The surface this binder covers is a helical stretch, a neighbouring strand edge and the loop between them, on a HalOD1 output domain-containing protein from Haloarculaceae. It mixes hydrophobic side chains with charged ones and exposed backbone. The structures and binding effects below are all computed, not measured, so they may be mistaken.

The target, possibly one domain of the full protein: MADEGTVTHAVVSAVARAEGVDPTDVEPPLSESVDTEALERLFRDTRGHVTFEYKEYVVTVSSDGDVALEPLVT

The starting binder, 94 residues long: SEEEVQIAVLKMVQFLLEDREAAIEVFRKLFERAGMSKEDRERILKILEDAADIAKGSGAENITFSFDPEIAELLLEIYSLFKEVIGGAEEENQ

In silico complex, binder last:
Amino acid sequence: MADEGTVTHAVVSAVARAEGVDPTDVEPPLSESVDTEALERLFRDTRGHVTFEYKEYVVTVSSDGDVALEPLVT
Amino acid sequence: SEEEVQIAVLKMVQFLLEDREAAIEVFRKLFERAGMSKEDRERILKILEDAADIAKGSGAENITFSFDPEIAELLLEIYSLFKEVIGGAEEENQ
Repeated sequence: MADEGTVTHAVVSAVARAEGVDPTDVEPPLSESVDTEALERLFRDTRGHVTFEYKEYVVTVSSDGDVALEPLVT
Repeated sequence: SEEEVQIAVLKMVQFLLEDREAAIEVFRKLFERAGMSKEDRERILKILEDAADIAKGSGAENITFSFDPEIAELLLEIYSLFKEVIGGAEEENQ
């Protein structure tokens, strides 16, 4: 079951913190918004960061596990 | 700059999403023209394919990529060749 990568866990944890919930309660799963396996593979090949939309956020995740959340504004 | 890398990656990723096999064949030729080592060719191709997989669920215009300088330099070099092949003109330095 432990298919969670380091950066995947970091994103979910950051969102959980922002929403005041347990990481297991964050919905929808991150994998519905971004290919988490591809994200983990990318960061094995290079350092960097990726910015994408998830829930009400613009998420920037770095290869070192840092996560920045910005409101997804309209 | 990071903006140039973002444009480079997104344009190449869009091509992969439109026709993956054709895109890979074009990239292999560009890697050869650039004189890239076999290891760099495989690494850059994996990066582009992984970036395309990431963008597939969200659309290419909704994803931004940033890479360390060594990889960014390779991506920019390949993109400059890519523009010549896809753009059809041999002149434009910009």

The binder lays its third helix against the target's helical face and pairs its own strand with the target's strand edge. Mutations always refer to the binder. Each mutant is built on and compared with the current lead, initially the starting design.

Take F65Y first. Binder F65 sits on the strand, against target L42 and V50. Re: F65Y, predicted binding is about the same, so it isn't kept. The tyrosine only grazes target L42, H49 and V50. The ring seems tolerated, with no evident benefit from the hydroxyl.

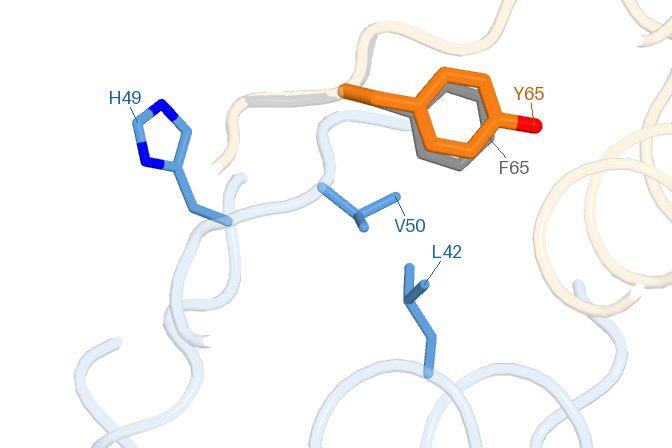
F65Y beside target L42, H49 and V50, with the old side chain gray, the new one orange and target residues blue. Only one of the repeated predictions is pictured each time, with dashes for its possible hydrogen bonds; a bond that most other predictions lack is treated as absent in the text.

Next is D50W/S58K/I63L. On the binder's third helix, D50 lies against target R41 and L42, forming a salt bridge with R41 while sitting near the like-charged D45, and S58 hydrogen-bonds to the backbone of target S33. Binder I63, in a loop, touches target F52. Once these mutations are introduced, the modelled interaction weakens sharply. The tryptophan covers target R41, L42 and D45, the lysine rests on S33, and the leucine keeps F52. The salt bridge and hydrogen bond are gone. Tryptophan may be too bulky, but the three effects can't be separated.

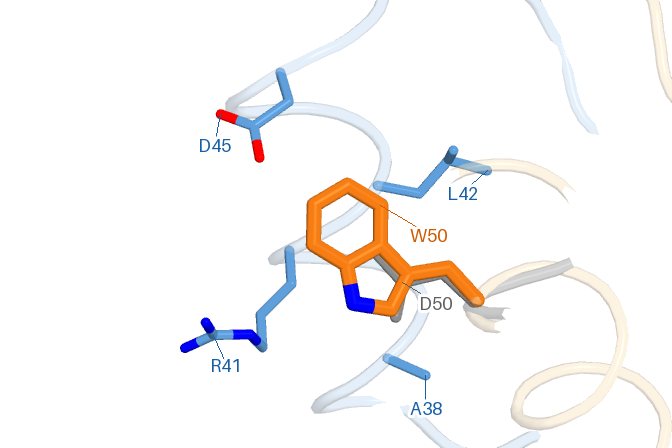
D50W with target A38, R41, L42 and D45.

In R43F/F67S, binder R43 on the third helix starts out hydrogen-bonded to the backbone of target D45, and binder F67 on the strand lies against target L42 and T46. If this pair is tested, it should come out behind the current lead. The new phenylalanine touches target D45, while the serine just brushes R47. Contacts rearrange, with binder I47 leaving target L42 and T46. Removing the ring at 67 plausibly leaves a hydrophobic gap, though R43F may contribute.

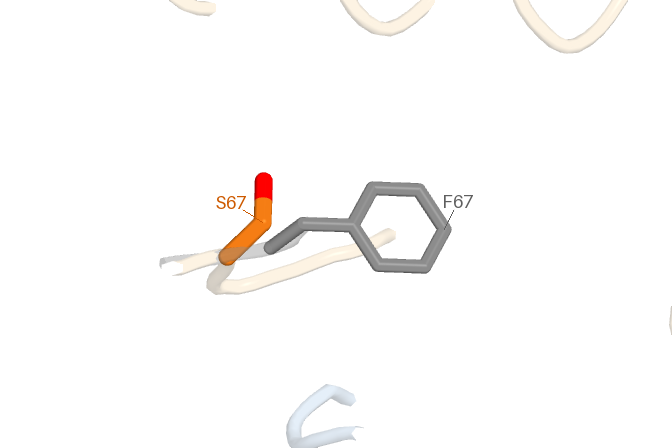
F67S, with the old binder laid onto the new pose and no target residue close enough to draw.

I63T changes the binder loop residue that rests on target F52. For the binder carrying I63T, predicted association is favored, and it becomes the current lead. The threonine makes only glancing contact with target V50, T51 and F52, so the contacts don't explain the gain. Perhaps a smaller, more polar residue suits the approach to the strand.

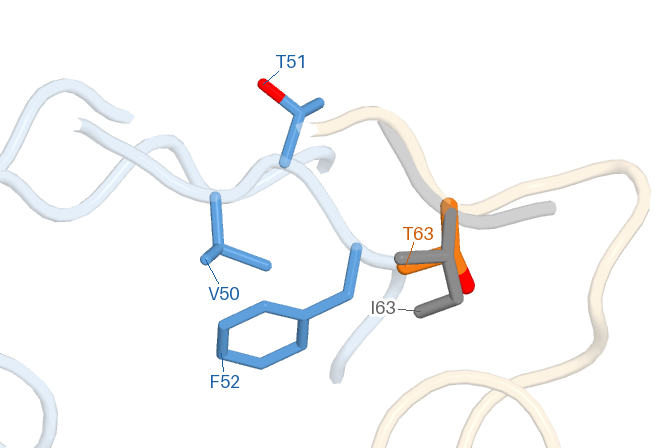
I63T next to target V50, T51 and F52.

Now D53H/F67Y. Binder D53, on the third helix, forms a salt bridge with target R41 but lies near the negative D35, while binder F67 contacts target L42 and T46. The predicted binding outlook is strongly negative. The histidine meets target A38 without the salt bridge, and the tyrosine hardly reaches T46 and R47. Binder R43 and I47 lose target D45, and binder F65 loses L42. This mutant alone can't say which mutation is responsible.

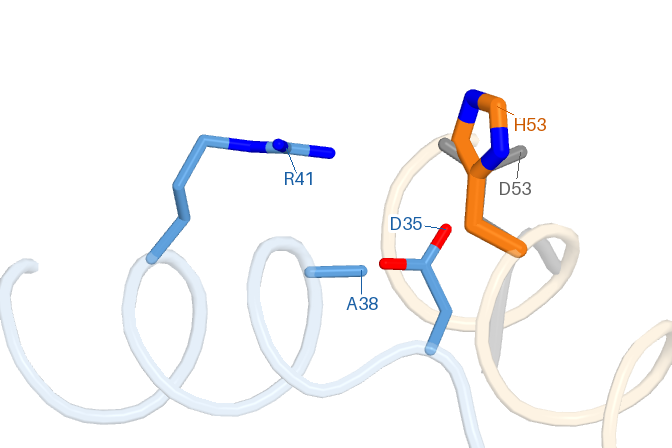
D53H among target D35, A38 and R41.

R43D reverses the charge of the binder residue bonded to target D45's backbone. Re: R43D, the binder is expected to hold about as well as the current lead, which stays. The aspartate finds no lasting partner, but binder K46 gains a hydrogen bond to the backbone of target R41. The arginine's bond looks dispensable, or at least replaceable.

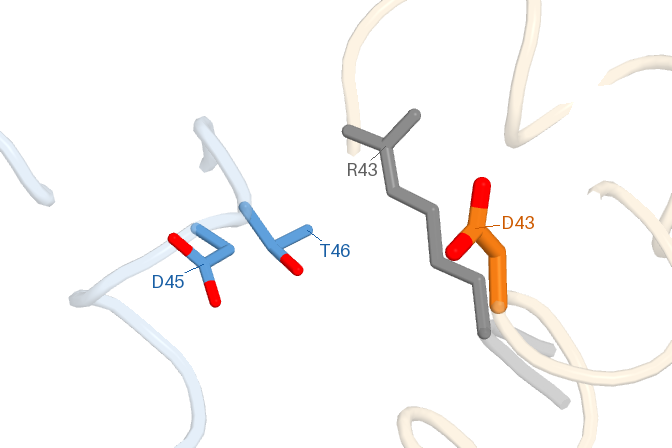
R43D near target D45 and T46.

D50M replaces just the binder aspartate that touches target L42 and pairs with R41. Once D50M is introduced, the computed interaction weakens greatly. Methionine contacts target R41, L42 and D45 but forms no salt bridge, and binder I47 loses D45. As with tryptophan, a larger side chain may crowd the two helices, and the missing charge could add to the cost.

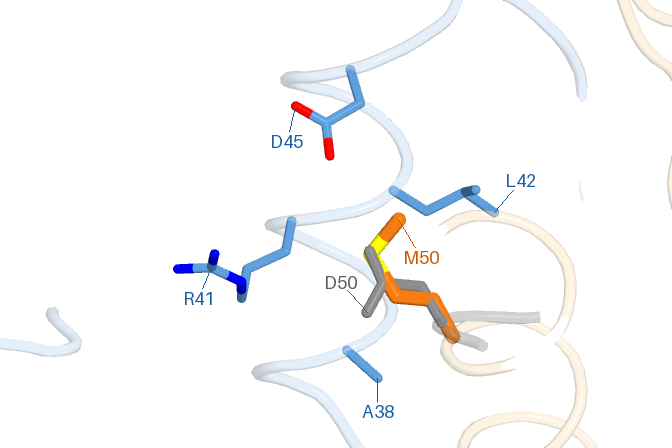
D50M facing target A38, R41, L42 and D45.

R43G/D53E alters the binder's hydrogen bond donor to target D45 and its aspartate between target D35 and R41. If tested, it should trail the current lead. Glycine makes no persistent contact, and glutamate loses the R41 salt bridge while staying near D35. Keeping the repulsion without the attraction is a plausible cost, as is putting flexible glycine in a helix.

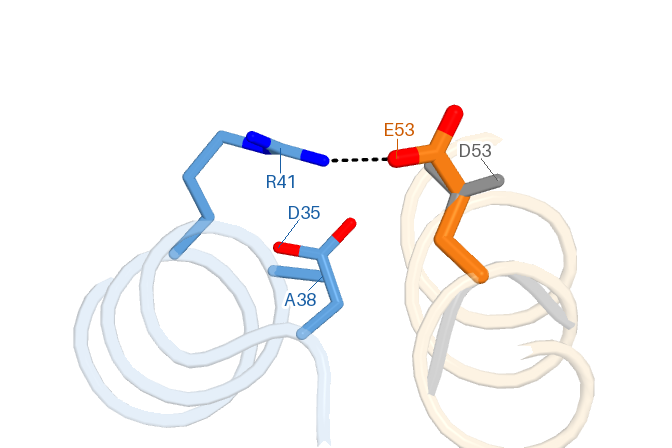
D53E with target D35, A38 and R41.

T63R replaces the binder threonine that skims target V50, T51 and F52. For this mutant, modelled association is disfavored relative to the current lead. Yet the arginine touches target F52 and hydrogen-bonds to the backbone of S33, and binder N62, T64 and D68 gain hydrogen bonds too. The contacts don't account for the drop, although it fits a preference for a compact residue at 63.

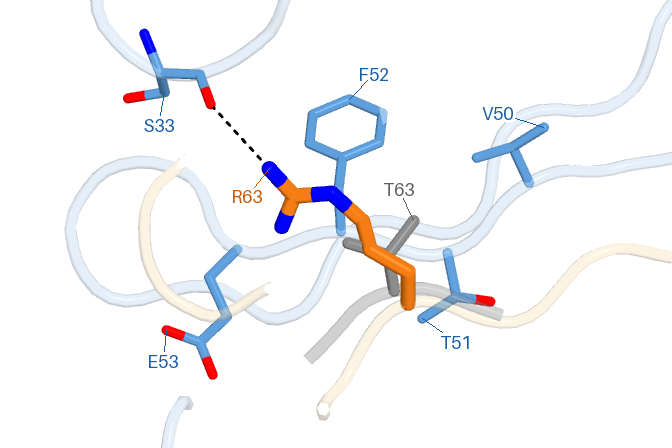
T63R with target S33, V50, T51, F52 and E53.

F67Q puts an amide in place of the binder ring against target L42 and T46. The computed outlook for binding is negative. Glutamine lies along target R47 and G48 instead, with a backbone hydrogen bond to R47. The strand pairing also shifts, with binder T63 taking over from T64 opposite target T51. The phenyl ring probably helps seat the strand in a way this polar side chain can't.

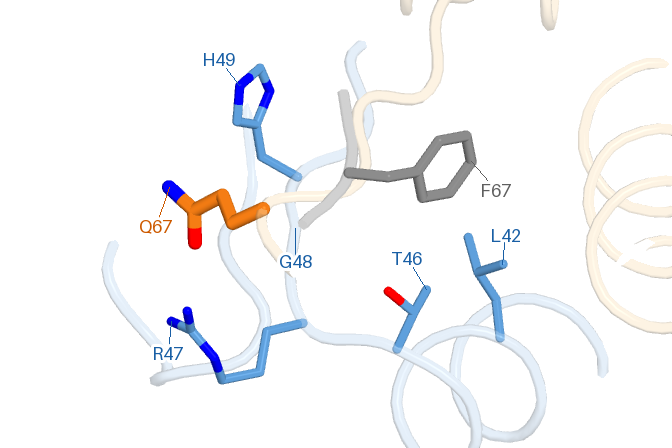
F67Q beside target L42, T46, R47, G48 and H49.

I47Y/I54V changes two isoleucines on the binder's third helix. I47 contacts target L42, D45 and T46, and I54 contacts target A38, L39 and L42. Re: this pair, predicted binding is far looser. The tyrosine keeps target L42 and T46, the valine no longer reaches L42, and binder F67 loses both its partners. A larger residue at 47 may displace that ring while a smaller one at 54 underfills its site, but neither is isolated.

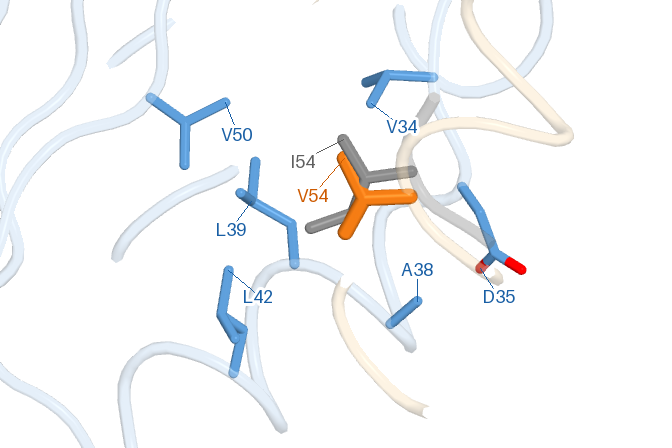
I54V with target V34, D35, A38, L39, L42 and V50.

E2K/I54A/I71V pairs another change to binder I54, over target A38, L39 and L42, with two at the margins. E2 on the binder's first helix grazes target H49, and I71 on its fourth grazes target T46. Once these are introduced, the predicted interaction weakens. The lysine has no consistent contact, the valine still grazes target T46, and the alanine retains only L39. Lost hydrophobic contact at 54 is the likeliest cause, though unproven.

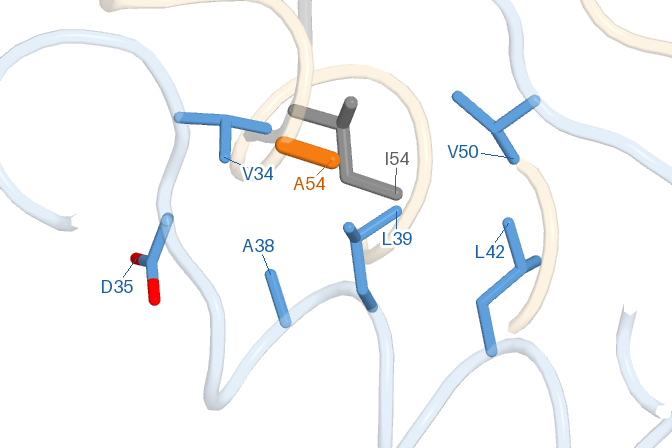
I54A with target V34, D35, A38, L39, L42 and V50.

Then comes R43K/I54R/S66Y. Binder R43 bonds to target D45, binder I54 fills the A38, L39 and L42 patch, and binder S66 lies against target H49, paired with it backbone to backbone. If tested, this mutant should fall far behind the current lead. The prediction can't place the binder reliably, so there are no new contacts to interpret. Forcing a long, charged arginine into a hydrophobic patch is a reasonable suspect.

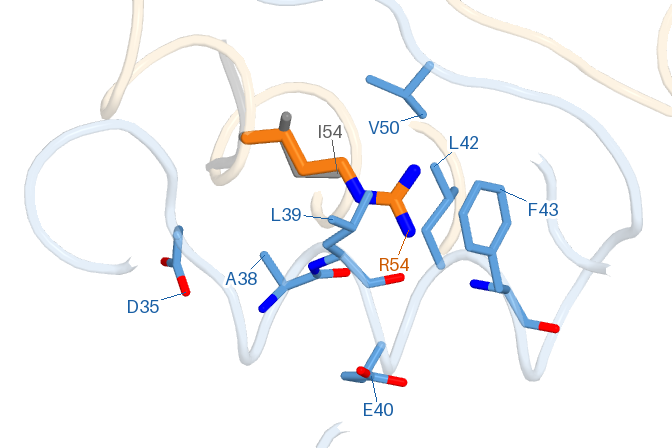
I54R, with the mutant laid onto the earlier design's pose, near target A38, L39, L42, F43 and V50.

F67Y on its own adds a hydroxyl to the binder ring against target L42 and T46. Its predicted association is heavily disfavored relative to the current lead. The ring keeps both contacts, but binder I47 loses target D45 and T46, and binder R43 loses its hydrogen bond. The hydroxyl apparently disturbs the neighbouring helix's fit. This mutation could therefore explain the D53H/F67Y result without help from the histidine.

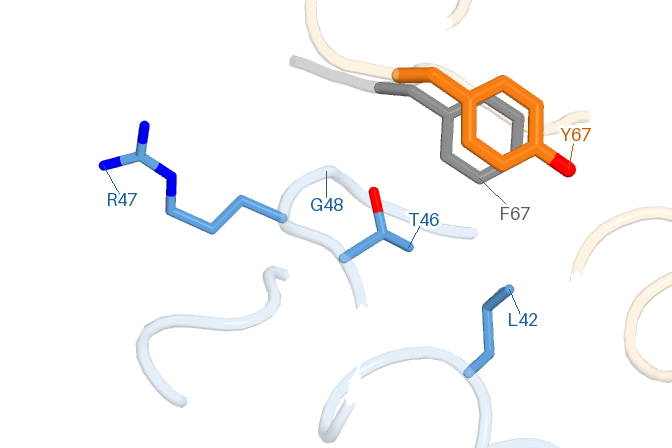
F67Y with target L42, T46, R47 and G48.

I54M swaps the branched binder residue on target A38, L39 and L42 for an unbranched one. The modelled binding outlook is negative. Methionine keeps target A38 and L39 but misses L42, as valine and alanine did. That suggests isoleucine's shape matters as well as its hydrophobicity.

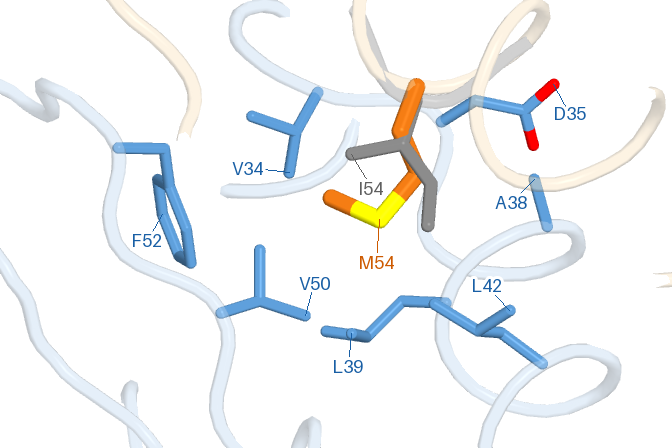
I54M among target V34, A38, L39, L42, V50 and F52.

D68Y changes the binder loop residue just past the strand, which touches target R47 and pairs with its backbone. Re: D68Y, predicted binding is much like the current lead's, and the mutation isn't adopted. Tyrosine preserves both interactions, probably because a backbone bond depends little on the side chain.

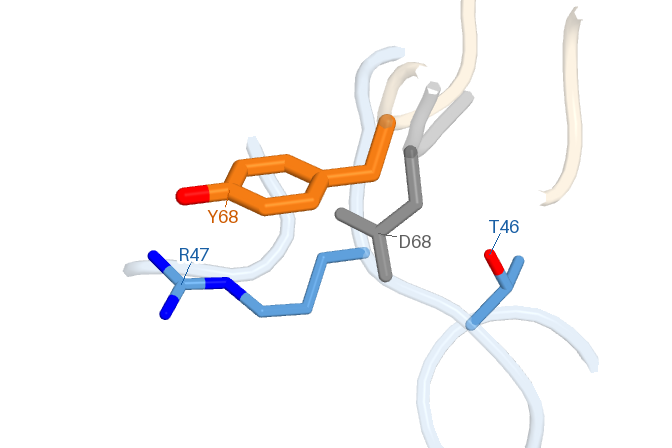
D68Y next to target T46 and R47.

D50A/D53S/N62K removes both binder aspartates that pair with target R41, which also sit near target D45 and D35 respectively, and changes a binder loop asparagine touching target E53. Once these are introduced, the computed interaction strengthens, making this the current lead. Alanine rests on target L42, serine touches D35, and lysine forms a salt bridge with E53, although binder F67 loses L42. Less acid facing acid, plus a new charge pair, may explain the gain, but no single mutation can be credited. The R41 salt bridges are evidently not essential here, which points toward bulk as the trouble with methionine and tryptophan at 50.

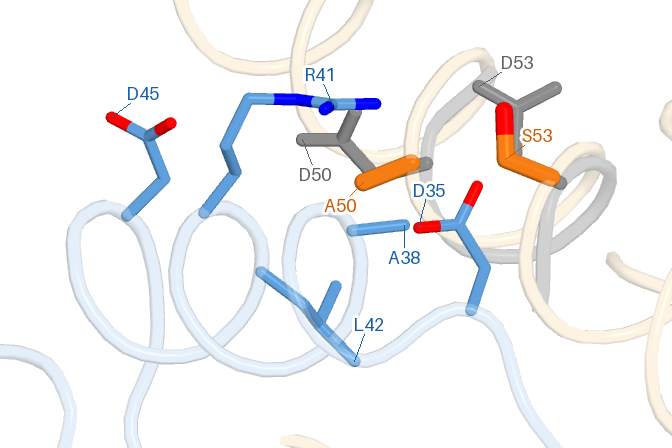
D50A and D53S facing target D35, A38, R41, L42 and D45.

In G57K/D68E, binder G57 on the third helix is initially just within reach of target S33, and binder D68 hydrogen-bonds to target T46 and the backbone of R47. If tested, the pair should come out ahead, so it takes over as the current lead. Lysine lies across target V34 and D35 and hydrogen-bonds to the backbone of S31. Glutamate keeps the aspartate's bonds and also leans on target R47, while binder S58 regains its bond to target S33. Lysine plausibly suits this acidic stretch and steadies the helix, though either mutation could carry the gain.

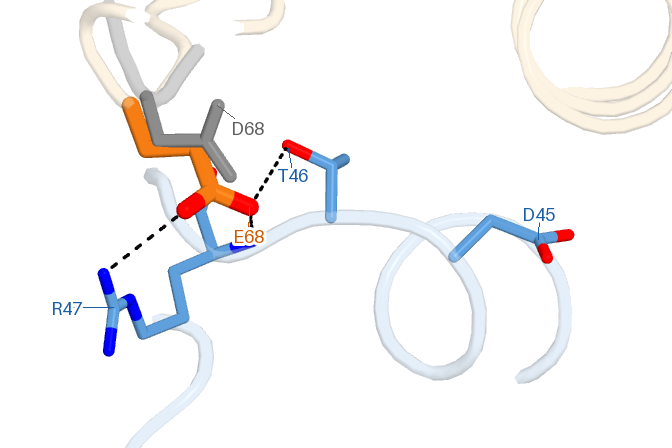
D68E with target D45, T46 and R47.

K57M/S66P changes that binder lysine, which spans target S31, V34 and D35, and the strand serine paired with target H49. For this mutant, predicted association is strongly disfavored relative to the current lead. Methionine touches target E32 through D35 but drops the S31 bond. Proline contacts target T46 instead of H49, binder F67 loses T46, and binder E68 loses its backbone pairing with R47. Proline has no backbone NH to donate, so broken strand pairing is the likely main cause, with K57M's share unknown.

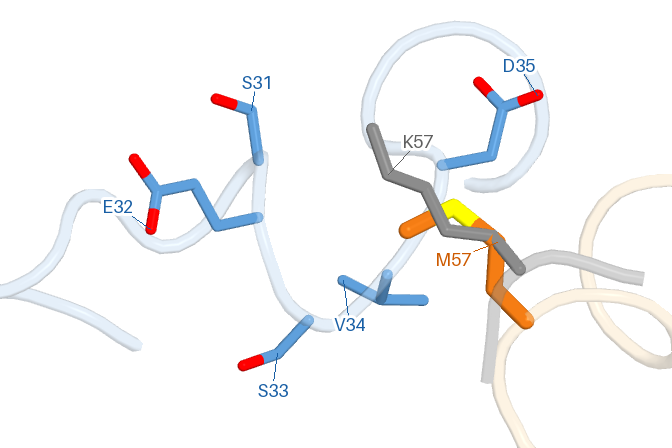
K57M along target S31, E32, S33, V34 and D35.

The best design overall carries D50A/D53S/G57K/N62K/I63T/D68E. It is predicted to bind far better than the start, with a confidently modelled interface.

Its sequence: SEEEVQIAVLKMVQFLLEDREAAIEVFRKLFERAGMSKEDRERILKILEAAASIAKKSGAEKTTFSFEPEIAELLLEIYSLFKEVIGGAEEENQ

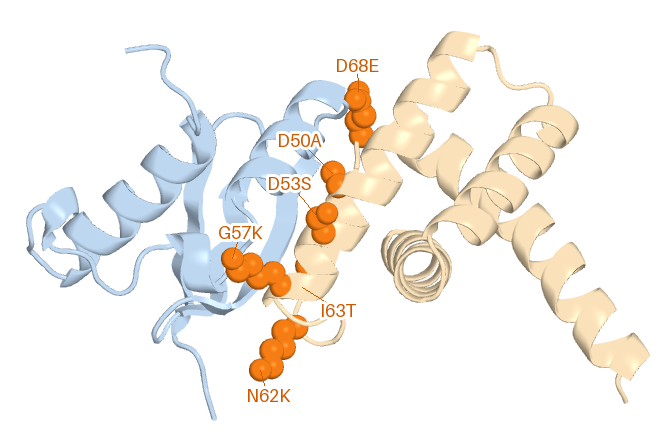
The final complex, with the target pale blue, the binder pale orange and side chains that differ from the start as orange spheres.

For this target, the predictions favor a closely fitted hydrophobic centre around target L42, A38, L39, V50 and T46, supplied by binder I47, I54, F65 and F67. Isoleucine at 54 and phenylalanine at 67 are preferred over the alternatives tried, while 65 tolerates tyrosine. They also favor a strand whose backbone at binder 64, 66 and 68 pairs with target T51, H49 and R47.

Around that centre, the favored binder has small, uncharged residues at 50 and 53, a compact threonine at 63, lysines at 57 and 62 facing target D35 and E53, serine at 58 bonded to target S33, and glutamate at 68 by target R47. Apart from T63, the new residues here are supported only in combination. Positions 43 and 68 allow some variety. The predictions argue against bulk at 50, arginine at 63, polar groups at 67 and, less directly, tyrosine at 47, charge at 54 and proline in the strand.